The target was Gp65 from Burkholderiaceae.

Target sequence: MSEIACIELSSVPAPLVSCAARRVDGKSGDRVIAFNGCPVVGREVDGGEIEFSFPRTIEIRESLIDWMLYWGIPFRVMP

Starting nanobody (VHH) binder, numbered sequentially: EVQLVESGGGVVQPGGSLRLSCAASGFTSSSIWMHWVRQAPGKGPEWVSSIFGDYDFELYADSVKGRFTISRDNSKNTLYLQMNSLRPEDTALYYCARTLLFPGGGFSGGGKFGYSSQGTLVTVSS

This is the structural model for those sequences.
């Protein structure tokens, strides 16, 4: 049971984007991005979106949601 | 009953090496950020290094880049910090924590998502 939180990179405040760490994961080939203060790593996908696998641990899930709400980042949840 | 147990600290001369361990229990640590944080006597906590285990995505404070290496062993649910070329200013209590990064970044210690224990003391002195 994995839900995805999906955001538009363009909706992330510029300071978070400019300071974010990025790499290509050597095993999967995924482009991944780490934002300051975000509890999980996001996966950059085509179309300018970033996907986060929603954490199963409720405390961490709440932390991810709190991070998005604090910065004013709209998100949608996908199955 | 989340537990984090640090070990591997000790006394070492400048230029020496130590490897710290953090055994995690009560949760799976590979799918969240895990951190090493240190606190020198009389100072506040200082973030050292972080790893996101699913991608082996490693981050380091500028003060330790090139000298320290964070790693993990998924089969043991254990986090490591290899410290080389140690300096007197690396002297501190070192502890690991689950992610607790908030507006403005950094690790603030225990709390909802931080779970610290006693830590392990590293002393670098001649």

All structures and binding outcomes described here came from computation, and none was measured experimentally.

## Candidate 1

Ile32Tyr with Gly114Asp was predicted to be highly advantageous and gave the new working design. Like isoleucine, Tyr32 lay against target Ile60, but it also hydrogen-bonded to Glu59 on the same helix. Binder Trp33 and Asp56 gained hydrogen bonds too. Asp114 made no stable contact, suggesting, without proof, that tyrosine contributed more.

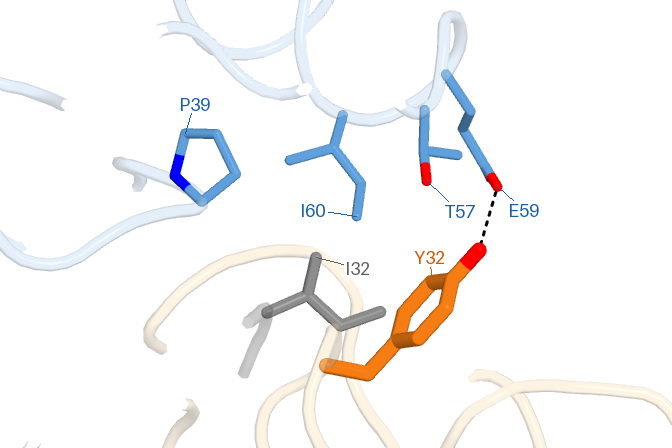
Ile32Tyr near target Glu59 and Ile60, with the old side chain gray, the new one orange and target residues blue. Each close-up shows one of several predicted models, with close polar atoms joined by dashes; some don't hold up in repeat predictions, and the text doesn't count them.

## Candidate 2

With Phe52Tyr and Pro103Val, predicted affinity fell sharply, and both were discarded. Tyr52 still met target Val40 and Val41, while Val103, like proline, only grazed target Asn36. The contacts did not explain the loss.

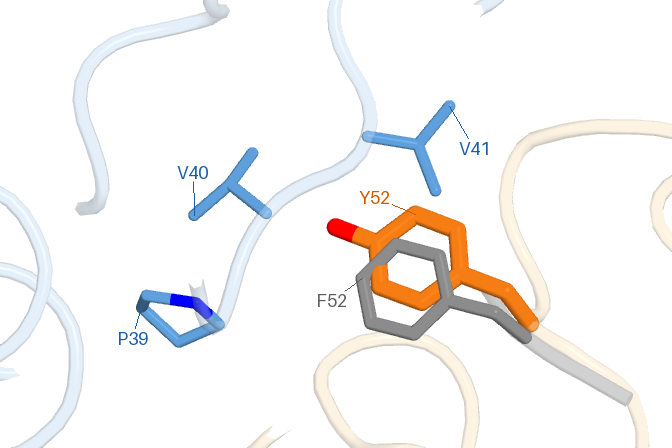
Phe52Tyr beside target Pro39, Val40 and Val41.

## Candidate 3

Phe52Trp, Leu59Tyr and Phe102Trp together were computed to be strongly unfavorable. Trp52 added a hydrogen bond to the target Pro39 backbone, and Tyr59 engaged target Ala21 and Arg23 more fully. Trp102, however, lost phenylalanine's contacts with target Ala21 and Phe35. The larger ring may have fitted poorly, although no change was isolated.

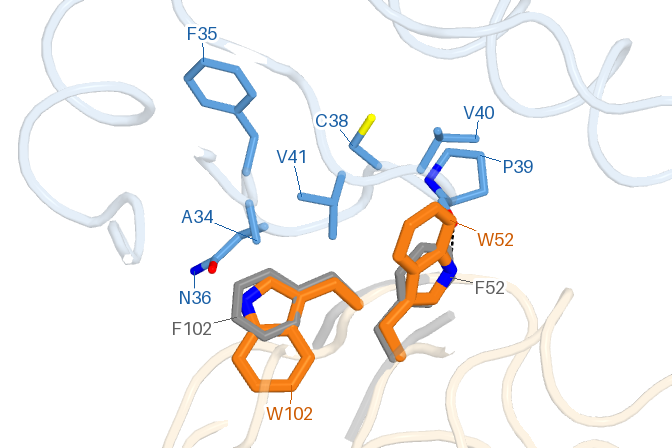
Phe102Trp and Phe52Trp near target Ala34, Phe35, Pro39 and Val41.

## Candidate 4

Asp54Tyr with Leu100Arg was predicted to be damaging. Leu100 had rested against target Glu59, Ile60 and Ser63, and Asp54 had brushed target Asp25; neither replacement held a contact. The binder shifted, and its Leu101 moved from target Gly37 to the vacated helix surface, which may prefer a nonpolar partner.

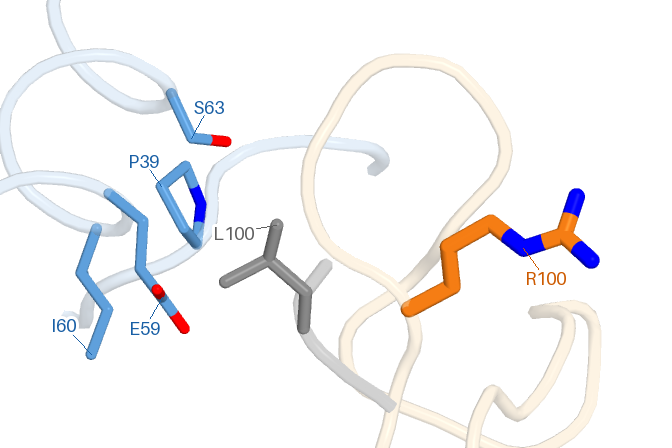
Leu100Arg near target Glu59, Ile60 and Ser63.

## Candidate 5

Predicted affinity rose with Phe52Lys, which joined the working design. Lysine kept contact with target Val41 but released Val40. Nearby, binder Asp54 gained a hydrogen bond to the Val41 backbone, and binder Tyr55 reached target Arg43. Binder Asp56 lost hydrogen bonds but also its closeness to the like-charged target Asp25. The benefit may therefore have come from rearranging this binder loop.

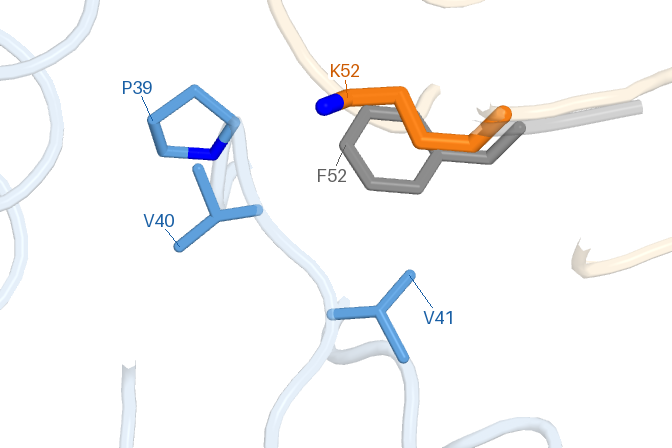
Phe52Lys beside target Pro39, Val40 and Val41.

## Candidate 6

Phe102Ile was computed to be unfavorable. Phenylalanine had nestled against target Ala21, Ala34 and Phe35 while forming backbone hydrogen bonds with Gly37 and Cys38. Isoleucine merely brushed Gly37, suggesting that a shorter, branched side chain could neither fill the site nor hold the backbone in place.

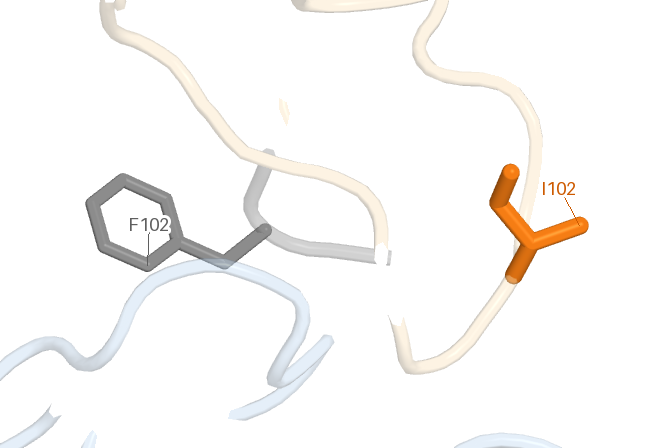
Phe102Ile, with the old binder overlaid on the new pose and no target residue near enough to draw.

## Candidate 7

Ser31Asp and Gly111Ser were predicted to be tolerated, without benefit, and were not retained. Asp31 turned serine's glancing contacts into a hydrogen bond with target Thr57 and packing against Ile60, while position 111 remained unengaged. The cost of removing water from a carboxylate may have offset the new bond.

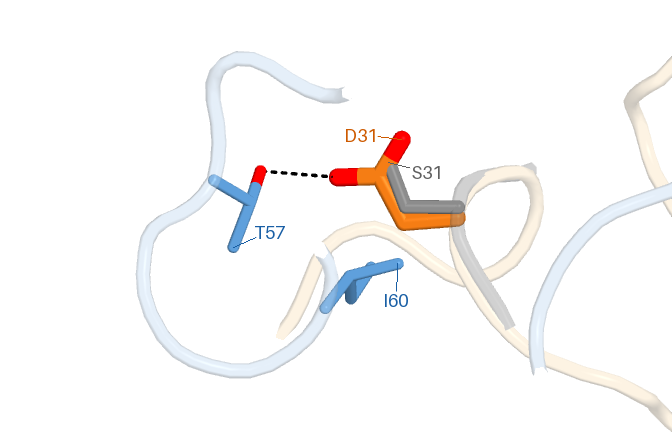
Ser31Asp near target Thr57 and Ile60.

## Candidate 8

Glu58Thr, Leu101Ile and Pro103Leu were jointly computed to be favorable, and all entered the working design. Thr58 preserved a hydrogen bond from its backbone to target Arg23. Ile101 kept target Gly37 and exchanged Pro39 for Cys38, while Leu103 newly skimmed target Asn36. A better fit to this target loop was plausible, but no single change could be credited.

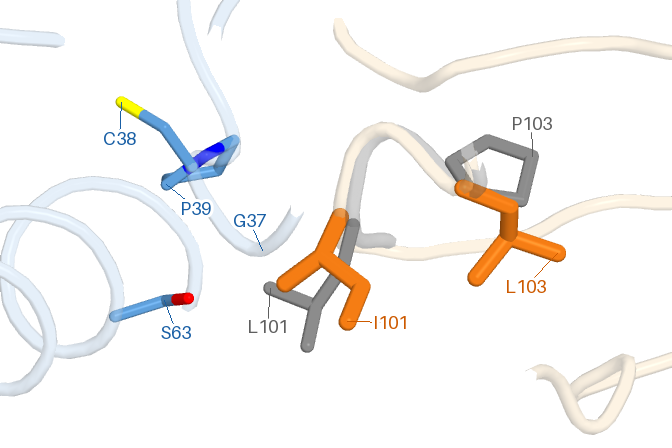
Leu101Ile and Pro103Leu near target Gly37, Cys38 and Pro39.

## Candidate 9

Phe57Tyr, Phe102Thr and Gly104His were predicted to be severely damaging, and the binder could no longer be placed reliably. Phe57 had covered target Ala21 to Arg23, Val32 to Ala34, and Val41, whereas Gly104 had scarcely met the target. Disturbing both broadly engaged phenylalanines at once was the likeliest cause.

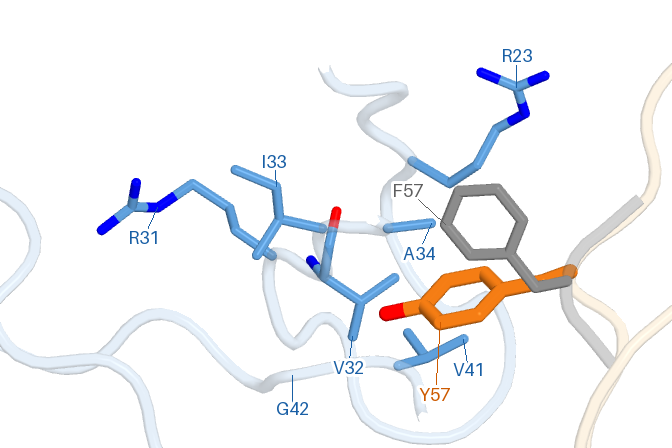
Phe57Tyr, with the variant overlaid on the earlier pose, near target Arg23, Val32, Ala34 and Val41.

## Candidate 10

Ser31Thr left predicted affinity essentially unchanged, so serine stayed. Threonine added a faint contact with target Thr57 to an equally faint one with Ile60, as might be expected at the interface rim.

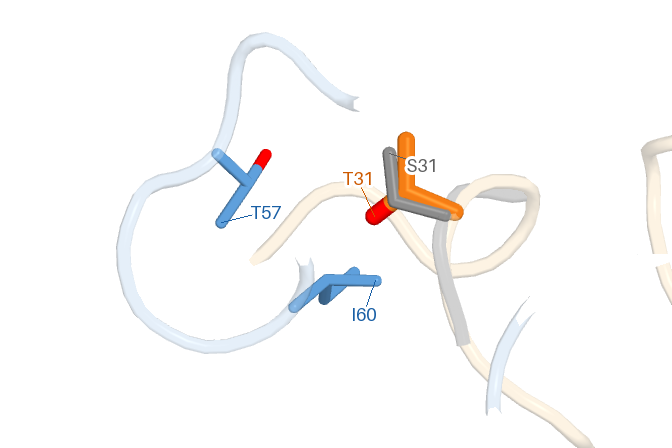
Ser31Thr near target Thr57 and Ile60.

## Candidate 11

With Leu100Asn, predicted affinity fell steeply. Asparagine hydrogen-bonded to target Ser63 but gave up leucine's packing across Glu59, Ile60 and Ser63. Since the two side chains are similar in size, this helix surface appeared to need hydrophobic cover more than a polar partner.

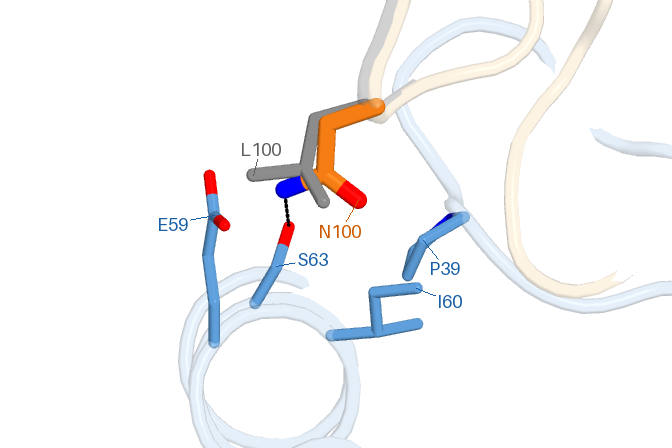
Leu100Asn beside target Glu59, Ile60 and Ser63.

## Candidate 12

The combination of Ser31Thr, Trp33Phe and Phe102Tyr was computed to be unfavorable. Phe33, smaller and lacking the indole NH, lost contact with target Ala34 and the hydrogen bond to the Pro39 backbone. Tyr102 kept phenylalanine's contacts and added target Asn36, and Thr31 alone had been neutral. This pointed toward position 33, without excluding a cost from tyrosine's hydroxyl.

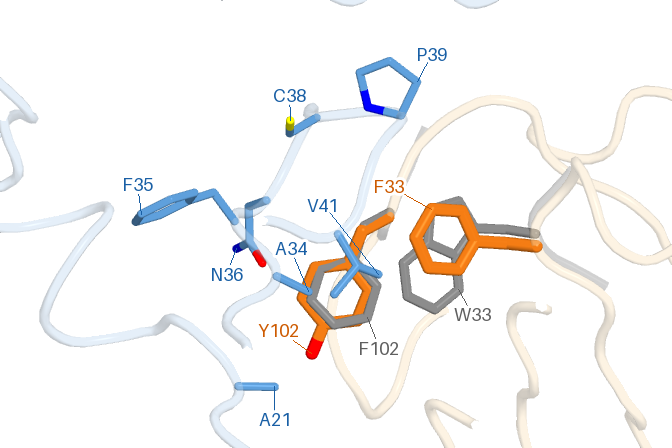
Phe102Tyr and Trp33Phe near target Ala34, Phe35, Asn36 and Pro39.

## Candidate 13

Ser31Asp with Ser108Gly was predicted to be tolerated but offered no gain, leaving the working design as it was. Asp31 only skimmed target Thr57 and Ile60, and position 108 had no stable contact before or after.

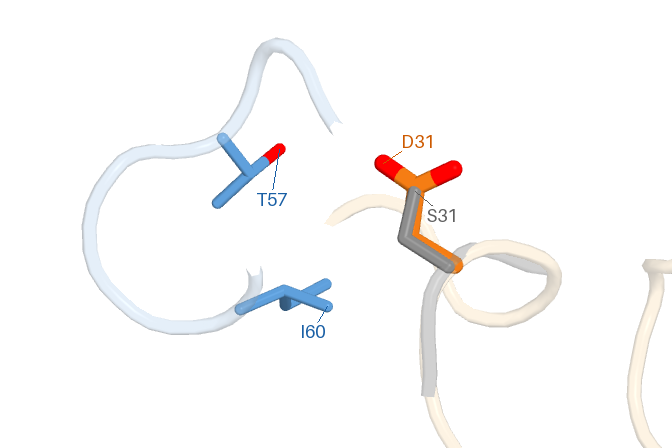
Ser31Asp beside target Thr57 and Ile60.

## Candidate 14

The reversion Tyr32Ile was computed to be highly unfavorable. Both the hydrogen bond to target Glu59 and the packing against Ile60 disappeared. This isolated the value of Tyr32, probably owed to a ring that covers a nonpolar side chain while carrying a hydroxyl to the neighboring acid.

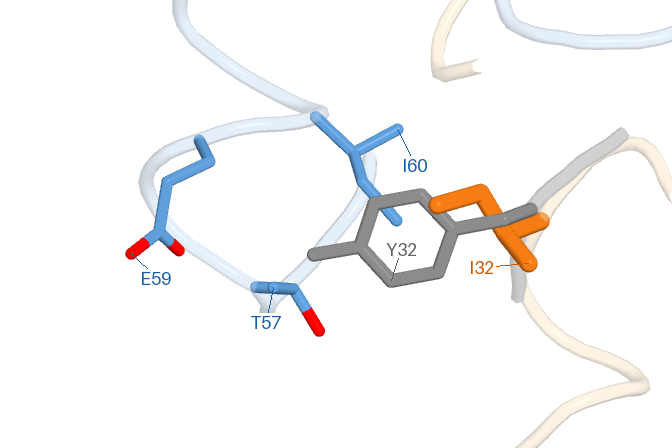
Tyr32Ile near target Thr57, Glu59 and Ile60.

## Candidate 15

Predicted affinity fell with Ile101Ser. Serine still touched target Gly37 and Cys38, so the contacts alone did not account for the decline. A small polar side chain presumably buried less nonpolar surface there.

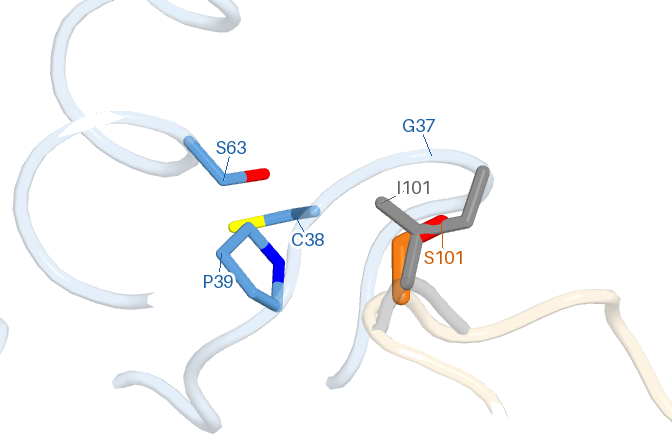
Ile101Ser beside target Gly37 and Cys38.

## Candidate 16

Phe102His was predicted to be very damaging. Histidine retained target Ala34 and hydrogen-bonded to the Phe35 backbone, but lost packing against Ala21 and Phe35 and the backbone bonds to Gly37 and Cys38. The binder shifted, and its Trp33 and Asp54 also lost hydrogen bonds. A smaller, polar ring was apparently a poor substitute.

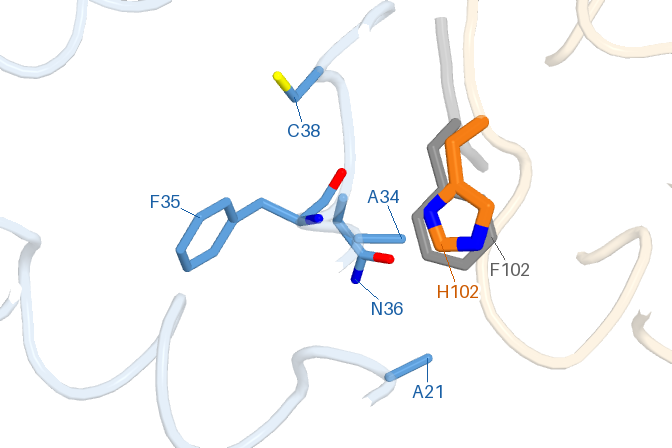
Phe102His near target Ala21, Ala34 and Phe35.

## Candidate 17

Ser31Lys, Arg98Lys and Phe102Leu were computed to be unfavorable as a set. Lys31 hydrogen-bonded to target Thr57, while Lys98 lost arginine's marginal contact with target Glu59. Leu102 preserved the backbone bonds and the target Ala34 contact, but traded Ala21 and Phe35 for Asn36. Losing the ring was a plausible cause, though not an isolated one.

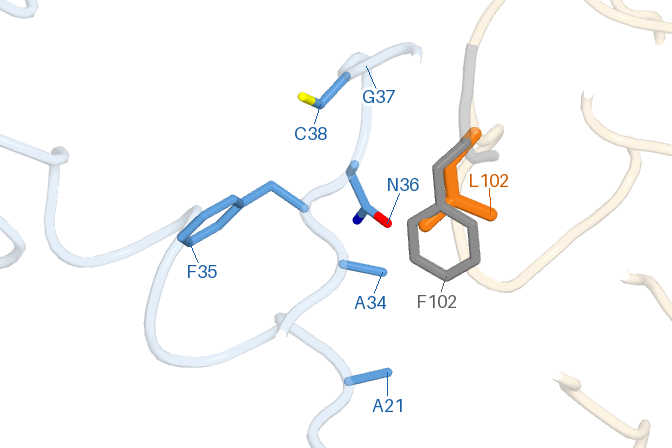
Phe102Leu near target Ala21, Ala34, Phe35 and Asn36.

## Final design and target preferences

Candidate 8 was the best overall, with predicted affinity far above that of the starting binder. It carried Ile32Tyr, Phe52Lys, Glu58Thr, Leu101Ile, Pro103Leu and Gly114Asp, and its interface was modelled with confidence.

Final sequence: EVQLVESGGGVVQPGGSLRLSCAASGFTSSSYWMHWVRQAPGKGPEWVSSIKGDYDFTLYADSVKGRFTISRDNSKNTLYLQMNSLRPEDTALYYCARTLIFLGGGFSGGGKFDYSSQGTLVTVSS

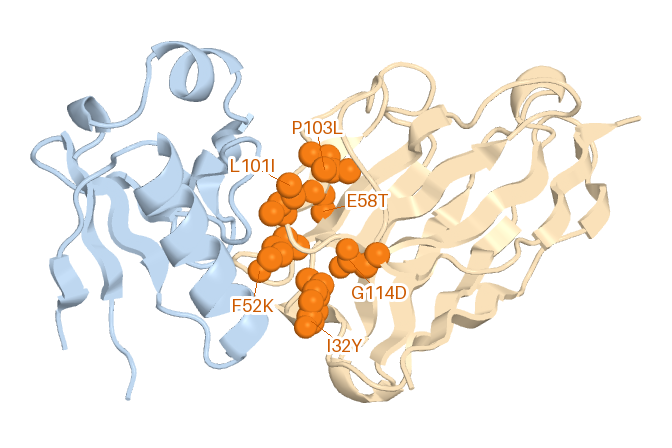
The final complex, with the target pale blue, the binder pale orange and side chains differing from the start as orange spheres.

Against the target helix bearing Glu59, Ile60 and Ser63, the predictions favored a hydrogen-bonding tyrosine at binder position 32 and a nonpolar leucine at 100. Over the target strands and adjoining loop, they favored phenylalanine at 102, combining ring packing with backbone bonds to target Gly37 and Cys38, and isoleucine over serine at 101. Binder Trp33 and Phe57 also made broad aromatic contacts, although neither was changed alone. Near target Val41, lysine at binder position 52 was preferred to phenylalanine, and both candidates with larger rings there fared much worse, albeit alongside other changes.

Binder position 31 accepted threonine or aspartate without gain. The predictions argued against reverting Tyr32, making positions 100 or 101 polar, or giving up Phe102 for any replacement tried. At the center of this interface, a new hydrogen bond did not make up for lost hydrophobic packing.